Sequence variants of a minibinder against Treponema Csn2

The target is the type II-A CRISPR-associated protein Csn2 from Treponema.

Target sequence: MKLVHPDIKNQIIFSENKVNVLTIENKTFFTEFVSELFSQYSGNEGKFILSEDDKELSIPKTCELILNPINLDINNKQNLNKIYSILKQSISDEYNYLKTCTIKSEILKHIDDVLLSLDIPLKRSEELDLISIFKAVNISFETEYTNLLEKIIDYISASVELNQIKCFVFINLKQFLNFKDLSELYKFARYIKINLFLIEGAYTSTKEDCEKSYIIDKDLCEIY

Starting binder sequence: NEELRKARLNYELRTRLFDGFAFLVEARGPVKRLVKRLAQEGRILRIALEKYERAIERALAEAS

Modelled complex:
């Protein structure tokens, strides 16, 4: 898998054993680079081309772009909708379908009895859908984290499992994680066979031999 | 056989996720939340293996 852009001479080549770290010291170019990547991640056209084996890949379907890891929400709408779909499918057999219909009817009958006790002309929906029941009991991921690394790890794992994400692009992640946590994240990504791409505004010297460093300096010179 | 291929790929994914969380438990120690997560991944992996074994049995039955 590789990422190319016409304004960058070097290609970003992803491998399971390396983490690509792009440092952009020119602030104007950093903003333009990240803004265009975010625009294409949002479904717009642009100059980035992500490919594998000479086939173009969809950036929105293949990548997660994370500008602020503190605001990561594993219980976002996309993830919860996937979970509810899986749960609904898991109980779609004849026995569970009939059992579910009976439970729904009992709930609606009780609600009707309550409505009949009122002197107010109220109505309800004719049907009680299963996904609305799942939402009513707040079926969701556990979110009691002790640190930011655990939050990132669980978010990555859910994105891979539910949305088949293969590449995680972080903006200035080294400002949020110390060296130990960053090293553990790199090893976790290797175990689960995903790609990490770090875009940093300032060079941070590390002793990690798994980092593949690319630098675009203040004068837009590429250092590889 | 598409069922067999999908069951194999899911089993392989679950193995990788389990190995990743097993590494985290080793690196950070047996923190309650991480141990619970590893146990959950272990249960999911066991189910994925059972589904893969059933898909193999069905494929063998079709070949006879």
């Amino acid at each position: 898998m590789k990422l190319v852009h016409p304004d960058i001479k070097n290609q970003i080549i992803f491998s399971e054993n390396k983490v690509n770290v792009l440092t952009i010291e020119n602030k104007t170019f950093f903003t333009e680079f990240v803004s265009e990547l975010f625009s294409q991640y949002s479904g717009n056209e642009g100059k980035f081309i992500l490919s594998e084996d000479d086939k173009e890949l969809s950036i929105p379907k293949t990548c997660e772009l994370i500008l602020n890891p503190i605001n990561l929400d594993i219980n976002n709408k996309q993830n919860l909708n996937k979970i509810y779909s899986i749960l609904k499918q898991s109980i779609s057999d004849e026995y569970n379908y009939l059992k579910t219909c009976t439970i729904k009817s009992e709930i609606l009958k009780h609600i009707d009895d309550v409505l009949l006790s009122l002197d107010i002309p109220l109505k309800r929906s004719e049907e009680l859908d299963l996904i609305s029941i799942f939402k009513a009991v707040n079926i969701s991921f556990e979110t009691e984290y002790t640190n930011l690394l655990e939050k990132i790890i669980d978010y990555i794992s859910a994105s891979v499992e539910l949305n088949q994400i293969k590449c995680f692009v972080f903006i200035n992640l080294k400002q949020f994680l110390n060296f130990k946590d960053l090293s553990e994240l790199y090893k976790f990504a290797r175990y689960i066979k995903i790609n990490l791409f770090l875009i940093e505004g300032a060079y941070t010297s590390t002793k990690e031999d798994c980092e593949k460093s690319y630098i675009i300096d203040k004068d837009l010179c590429e250092i590889y | 056989n598409e069922e067999l291929r999908k069951a194999r790929l899911n089993y392989e994914l679950r193995t990788r996720l389990f190995d990743g969380f097993a590494f985290l438990v080793e690196a950070r120690g047996p923190v309650k939340r991480l141990v619970k997560r590893l146990a959950q991944e272990g249960r999911i992996l066991r189910i994925a293996l059972e589904k893969y074994e059933r898909a193999i049995e069905r494929a063998l039955a079709e070949a006879s």

All structures and effects described here are computed rather than measured, each effect coming from a comparison of predicted interfaces.

(1) With Leu24→Glu + Arg28→Lys in place, the binder is predicted to fall far short of the starting design, which remains the incumbent. On the binder's first helix, Leu24 rests against target Ile153 and Phe188, while Arg28 forms salt bridges with target Asp181 and Glu184. The mutant cannot be placed reliably on the target. A carboxylate in a hydrophobic patch is a plausible liability, but its effect cannot be separated from that of the lysine.

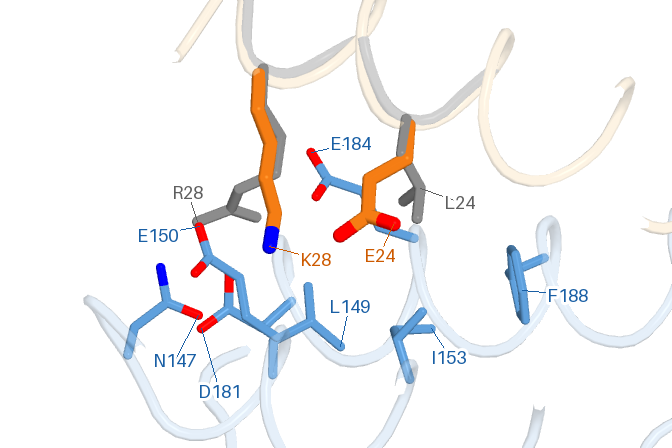
Leu24→Glu + Arg28→Lys overlaid on the incumbent's pose near target Ile153, Asp181, Glu184 and Phe188, with old side chains gray, new ones orange and target residues blue. Dashes in these pictures mark polar contacts in a single prediction; only those that persist from model to model count as bonds in the text.

(2) The predicted affinity of the Phe21→Tyr + Arg33→Thr mutant comes out ahead of the incumbent's. Binder Tyr21 keeps the ring's contacts with target Ile153, Ser157 and Phe188 and adds hydrogen bonds to Asp154 and Ser157. On the second helix, binder Thr33 trades salt bridges with target Glu150 and Asp154 for a hydrogen bond to Glu150. Binder Asp19 also comes to rest on target Tyr191. Tyrosine seems suited to this partly polar site, although either change could account for the gain. Both are carried forward.

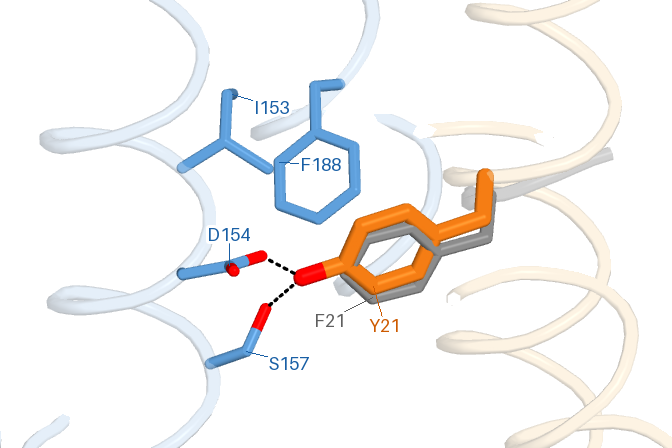
Phe21→Tyr among target Ile153, Asp154, Ser157 and Phe188.

(3) Swapping in Leu17→Met + Ala27→Val + Arg28→Val yields a much weaker predicted binder. In the incumbent's first helix, Leu17 touches target Ser157, Ala27 touches target Glu184, and Arg28 pairs with target Asp181 and Glu184. No dependable binding mode emerges for the mutant. Valine cannot make the arginine's salt bridges, which may explain part of the loss.

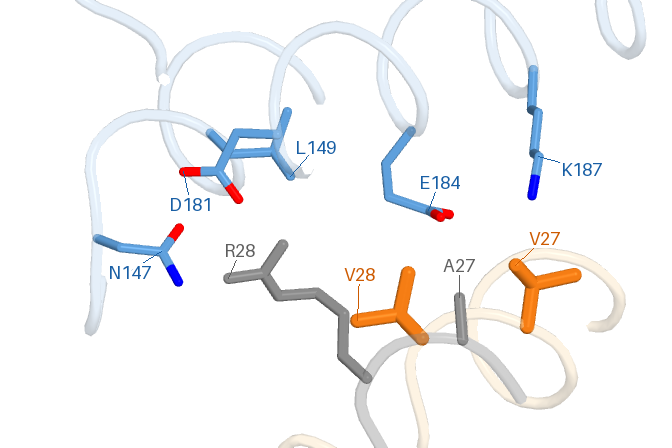
Ala27→Val + Arg28→Val near target Asp181, Glu184 and Lys187.

(4) For the binder carrying Arg16→Tyr + Tyr21→Met + Val31→Asn, modelled association is strongly disfavored relative to the incumbent. Binder Arg16, on the first helix, had donated a hydrogen bond to the backbone of target Ile192, while loop residue Val31 only grazed target Thr146 and Glu150. Methionine lacks both the ring and the hydroxyl through which binder Tyr21 engaged the target. The mutant's placement is uncertain, and no single change can be blamed.

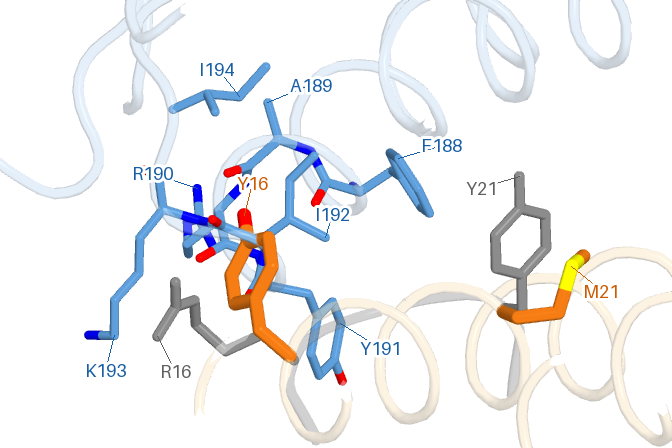
Arg16→Tyr + Tyr21→Met superimposed on the incumbent's pose, with target Phe188, Tyr191, Ile192 and Lys193.

(5) With Arg28→Leu + Thr33→Lys in place, the binder is predicted to underperform the incumbent by a wide margin. Binder Leu28 gives up the salt bridges to target Asp181 and Glu184 and scarcely reaches the surface. Binder Lys33 gains a salt bridge to target Asp154 but forfeits the hydrogen bond to target Glu150, which also loses contact with binder Leu34. The new ion pair apparently cannot offset these losses.

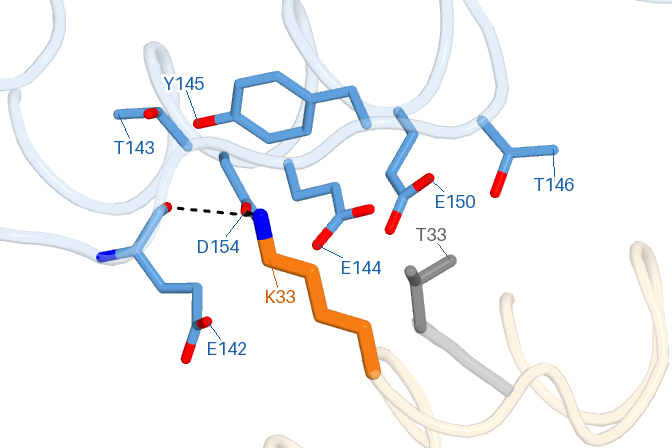
Thr33→Lys near target Glu142, Tyr145, Glu150 and Asp154.

(6) The computed affinity of the Arg16→Trp + Leu24→Trp + Arg28→His mutant comes out far behind the incumbent's. The replaced residues engaged, respectively, the target's Ile192 backbone, its Ile153 and Phe188 patch, and its acidic Asp181 and Glu184. Added bulk and lost positive charge may both matter, but the complex is too poorly defined to show how.

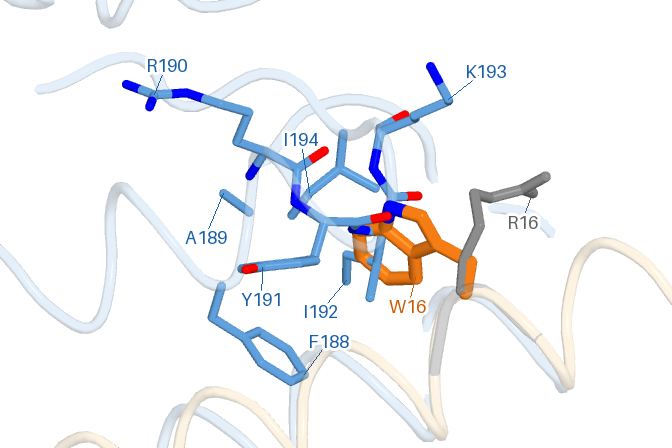
Arg16→Trp laid onto the incumbent's pose beside target Tyr191, Ile192 and Lys193.

(7) Introducing Glu41→Arg gives a stronger predicted binder than the incumbent. Glu41, on the binder's second helix, has no lasting contact with the target, whereas Arg41 forms a salt bridge with target Glu161. As this is the only change, the gain belongs to it, most likely because a complementary charge replaces a like one near an acidic surface. Arg41 is carried forward.

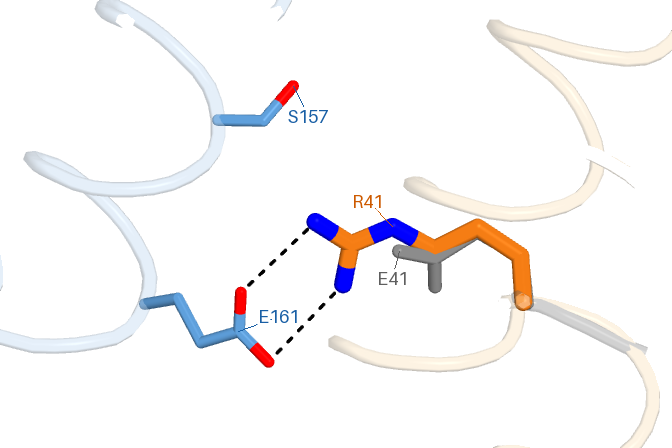
Glu41→Arg with target Ser157 and Glu161.

(8) For the binder carrying Tyr21→His + Arg41→Phe, predicted association is heavily disfavored relative to the incumbent. The mutant has no well-defined position on the target. Phenylalanine cannot keep the salt bridge to target Glu161, and histidine, being shorter than tyrosine, may fail to reach target Asp154 and Ser157. Their separate costs are unresolved.

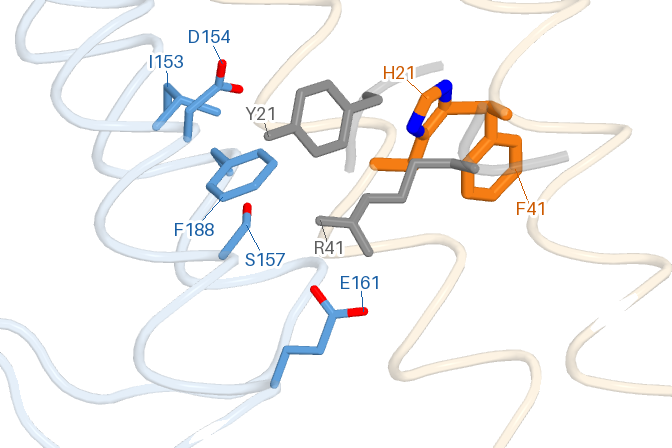
Tyr21→His + Arg41→Phe overlaid on the incumbent's pose near target Asp154, Ser157, Glu161 and Phe188.

(9) With Arg14→Ile in place, the binder is expected to perform far below the incumbent. Arg14, on the first helix, lies against target Glu161 and forms a salt bridge with it; isoleucine merely brushes that residue. Binder Leu17 picks up a contact with Glu161, but binder Tyr21 loses its hydrogen bond to target Ser157 and its contact with Phe188. Removing a polar partner for Glu161 thus seems to unsettle the neighboring interface too.

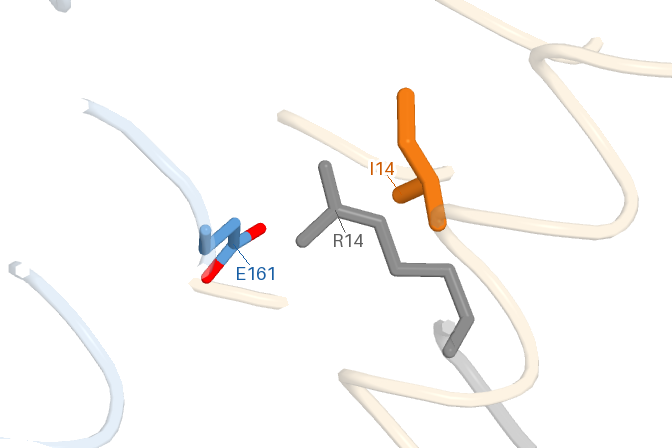
Arg14→Ile beside target Glu161.

(10) The modelled affinity of the Arg14→Gln + Val25→Met + Leu49→Arg mutant comes out ahead of the incumbent's. Binder Gln14 replaces the salt bridge to target Glu161 with a hydrogen bond, suggesting that a neutral polar group can serve where isoleucine does not. Binder Thr33 gains a contact with target Tyr145. Binder positions 25 and 49 make no consistent target contact before or after, so the contacts leave the source of the gain unclear. All three changes are carried forward.

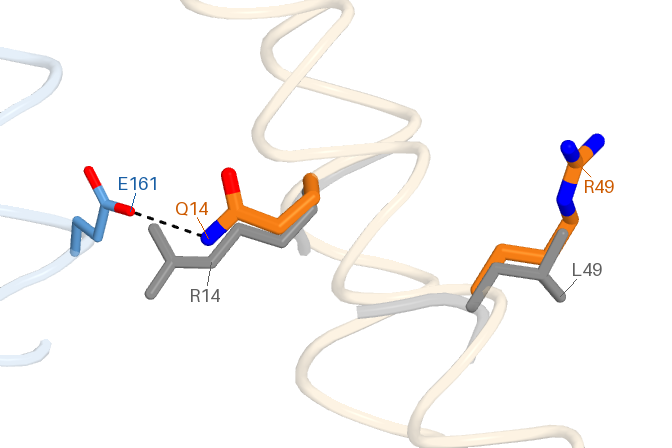
Arg14→Gln + Leu49→Arg, shown with target Glu161.

(11) Swapping in Leu24→Tyr leaves a weaker predicted binder. Leucine contacts both Ile153 and Phe188 of the target. Tyrosine keeps Ile153, reaches target Leu149 and Glu150 and hydrogen bonds to Asn147, but lets go of Phe188. Binder Arg37 also stops packing against target Asp154. A compact hydrophobic fit appears to be worth more here than an extra hydrogen bond.

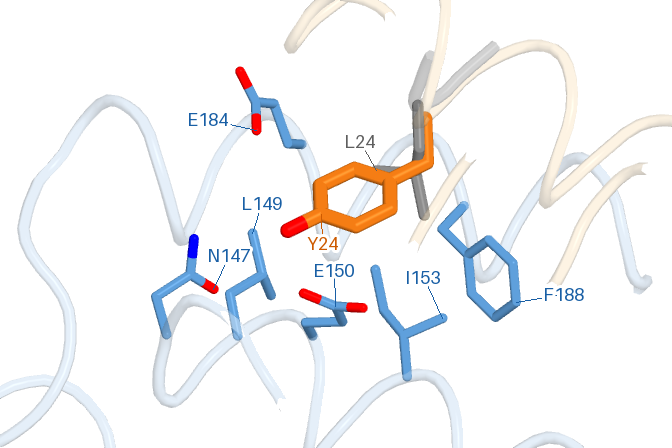
Leu24→Tyr among target Asn147, Leu149, Glu150, Ile153 and Phe188.

(12) For the binder carrying Gly20→Val, computed association is strongly disfavored relative to the incumbent. Gly20, on the first helix, only skims target Phe188 and Tyr191, whereas valine presses against both. Binder Arg16 and Asp19 gain interactions with Tyr191, but Arg16 loses its hydrogen bond to the target's Ile192 backbone and its contact with Lys193, and binder Tyr21 no longer packs against target Ser157. The absence of a side chain probably lets the helix seat closely.

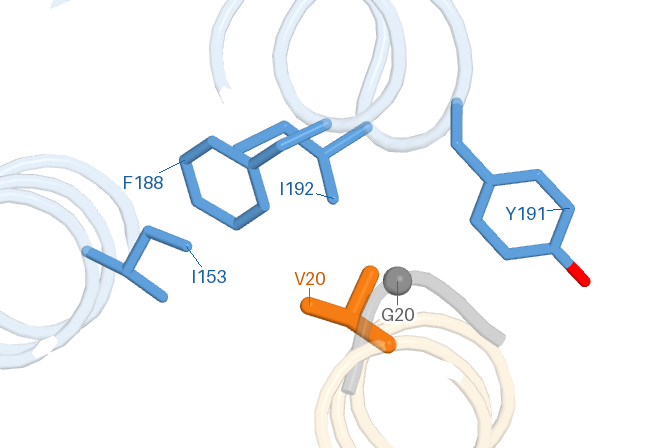
Gly20→Val facing target Ile153, Phe188, Tyr191 and Ile192.

(13) With Arg16→Phe + Leu17→Tyr in place, the binder is predicted to underperform the incumbent severely. Phenylalanine cannot reproduce the arginine's hydrogen bond to the backbone of target Ile192, and tyrosine puts a larger group where leucine met target Ser157 and Ile192. Without a trustworthy arrangement of the complex, either explanation remains possible.

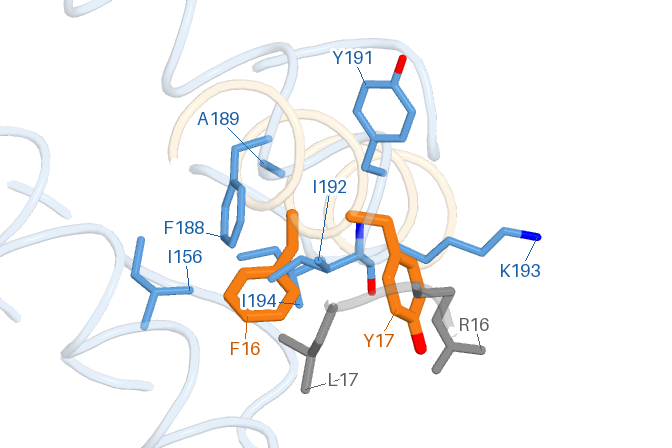
Arg16→Phe + Leu17→Tyr superimposed on the incumbent's pose near target Phe188, Ile192 and Lys193.

(14) The predicted affinity of the Leu17→Tyr + Leu34→Ala mutant comes out behind the incumbent's. Binder Tyr17 retains leucine's partners, adds target Glu161 and hydrogen bonds to the backbone of target Ser157. However, binder Arg16 loses its hold on target Ile192, and binder Tyr21 its packing against Ser157. On the second helix, Ala34 largely withdraws from target Glu150, which now pairs with binder Arg37. Since Tyr17 can be accommodated here, Phe16 probably contributes to the larger loss in mutant 13.

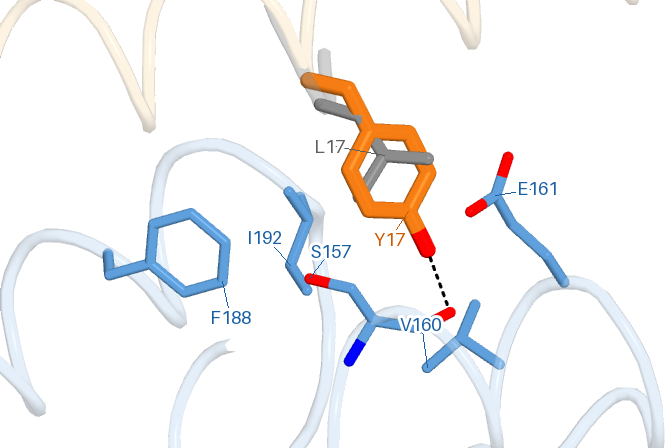
Leu17→Tyr near target Ser157, Val160, Glu161 and Ile192.

(15) Introducing Arg37→Thr + Ile44→Trp produces a weaker predicted binder. Arg37, on the second helix, touches target Glu142, hydrogen bonds to the backbone of Glu144 and forms a salt bridge with Asp154, while binder Ile44 hardly meets target Glu161. Neither replacement keeps a stable contact, and binder Leu17, Thr33 and Leu34 also lose some packing. Removal of the arginine is the likelier cause, though it is not tested alone.

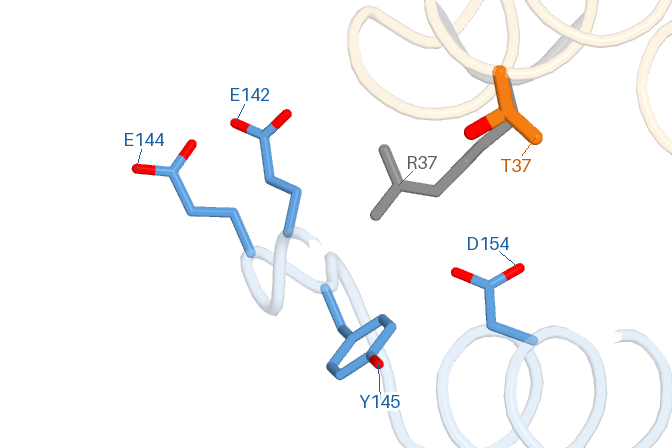
Arg37→Thr with target Glu142, Glu144, Tyr145 and Asp154.

(16) For the binder carrying Gln14→Lys + Arg41→Asn, modelled association is disfavored relative to the incumbent. Both original residues engage target Glu161. Binder Lys14 turns a hydrogen bond into a salt bridge, while Asn41 loses contact altogether. Binder Leu17 also parts from target Ile192, and binder Thr33 loses a hydrogen bond to target Thr146. Moving the positive charge to position 14 apparently does not make up for removing it from position 41.

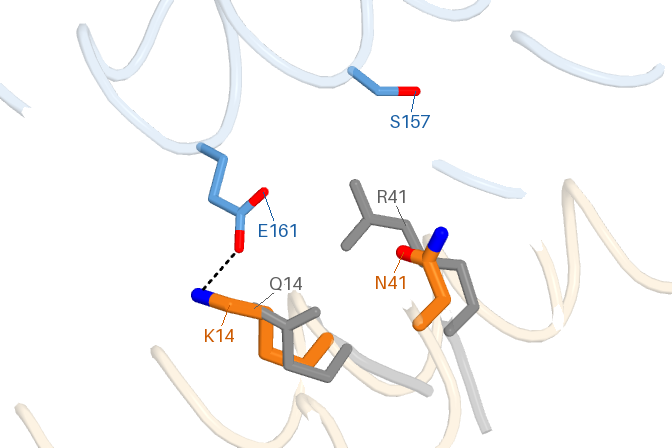
Gln14→Lys + Arg41→Asn around target Ser157 and Glu161.

(17) With Arg16→Phe + Gly20→Thr + Phe23→Met in place, the binder is predicted to trail the incumbent by a large margin. The changes remove the hydrogen-bond donor for the backbone of target Ile192, add a branched side chain opposite target Phe188, and take away a first-helix ring that lay across target Glu184, Lys187 and Tyr191. The mutant settles into no reliable orientation. This agrees with mutants 12 and 13, but leaves the effect of Met23 unknown.

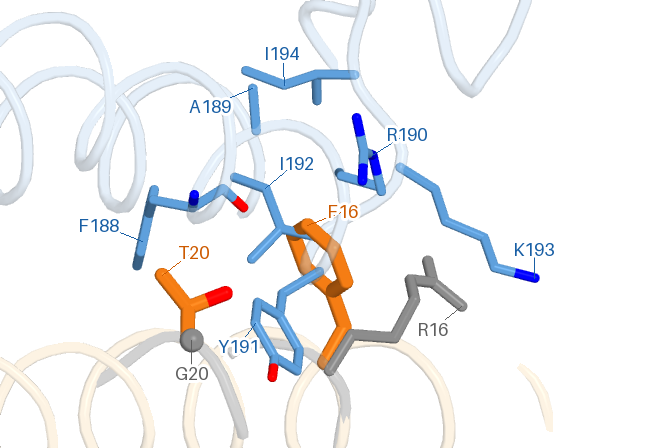
Arg16→Phe + Gly20→Thr laid onto the incumbent's pose near target Phe188, Tyr191 and Ile192.

(18) The computed affinity of the Arg41→Asn mutant comes out behind the incumbent's. The shorter, neutral side chain loses the salt bridge to target Glu161. Binder Leu17 again separates from target Ile192, and binder Thr33 loses its contact with target Tyr145 and its hydrogen bond to Thr146. This change could by itself account for the decline in mutant 16, and it supports the value of a long cation here.

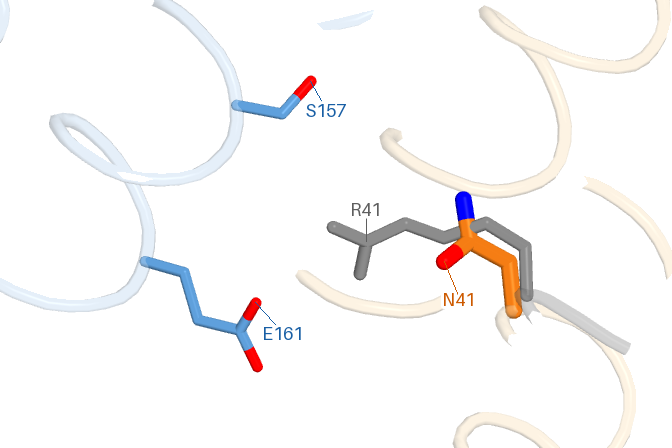
Arg41→Asn beside target Ser157 and Glu161.

The best design in the series is mutant 10, which differs from the start by Arg14→Gln + Phe21→Tyr + Val25→Met + Arg33→Thr + Glu41→Arg + Leu49→Arg. It is predicted to bind far better than the starting design, and its interface is modelled with confidence.

Final binder sequence: NEELRKARLNYELQTRLFDGYAFLMEARGPVKTLVKRLAQRGRILRIAREKYERAIERALAEAS

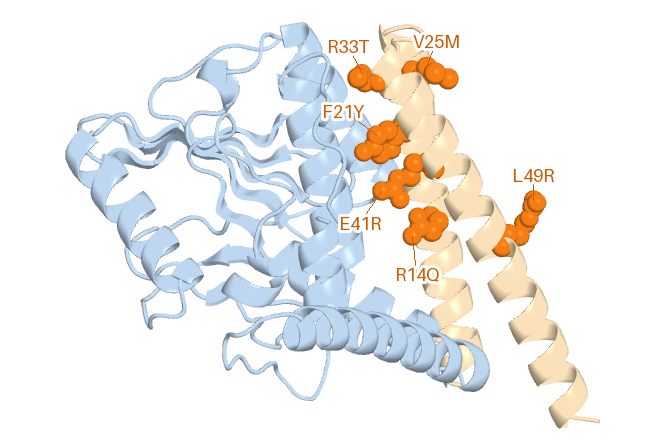
The final complex, with the target pale blue, the binder pale orange and side chains that differ from the start as orange spheres.

Against this target, the predictions favor a closely fitting hydrophobic center surrounded by partners for acidic side chains. Binder Tyr21 and Leu24 cover target Ile153 and Phe188, with the tyrosine hydroxyl reaching Asp154 and Ser157. Binder Leu17 and Phe23 extend the packing to target Ile192 and Tyr191, and Gly20 appears to allow close approach.

Around this center, the predictions favor arginine at binder position 28 for target Asp181 and Glu184, at 37 for Asp154, at 41 for Glu161, and at 16 for the Ile192 backbone, although only position 41 is tested in isolation. Neutral hydrogen-bonding residues serve at binder position 14, facing target Glu161, and at 33, facing target Thr146 and Glu150, where binder Leu34 adds packing. The predictions disfavor a branched side chain at binder position 20, a charged or bulky aromatic one at 24, a nonpolar one at 14, and neutral replacements for the interface arginines. New contacts at a changed residue are a poor guide when they cost its neighbors the contacts they already have.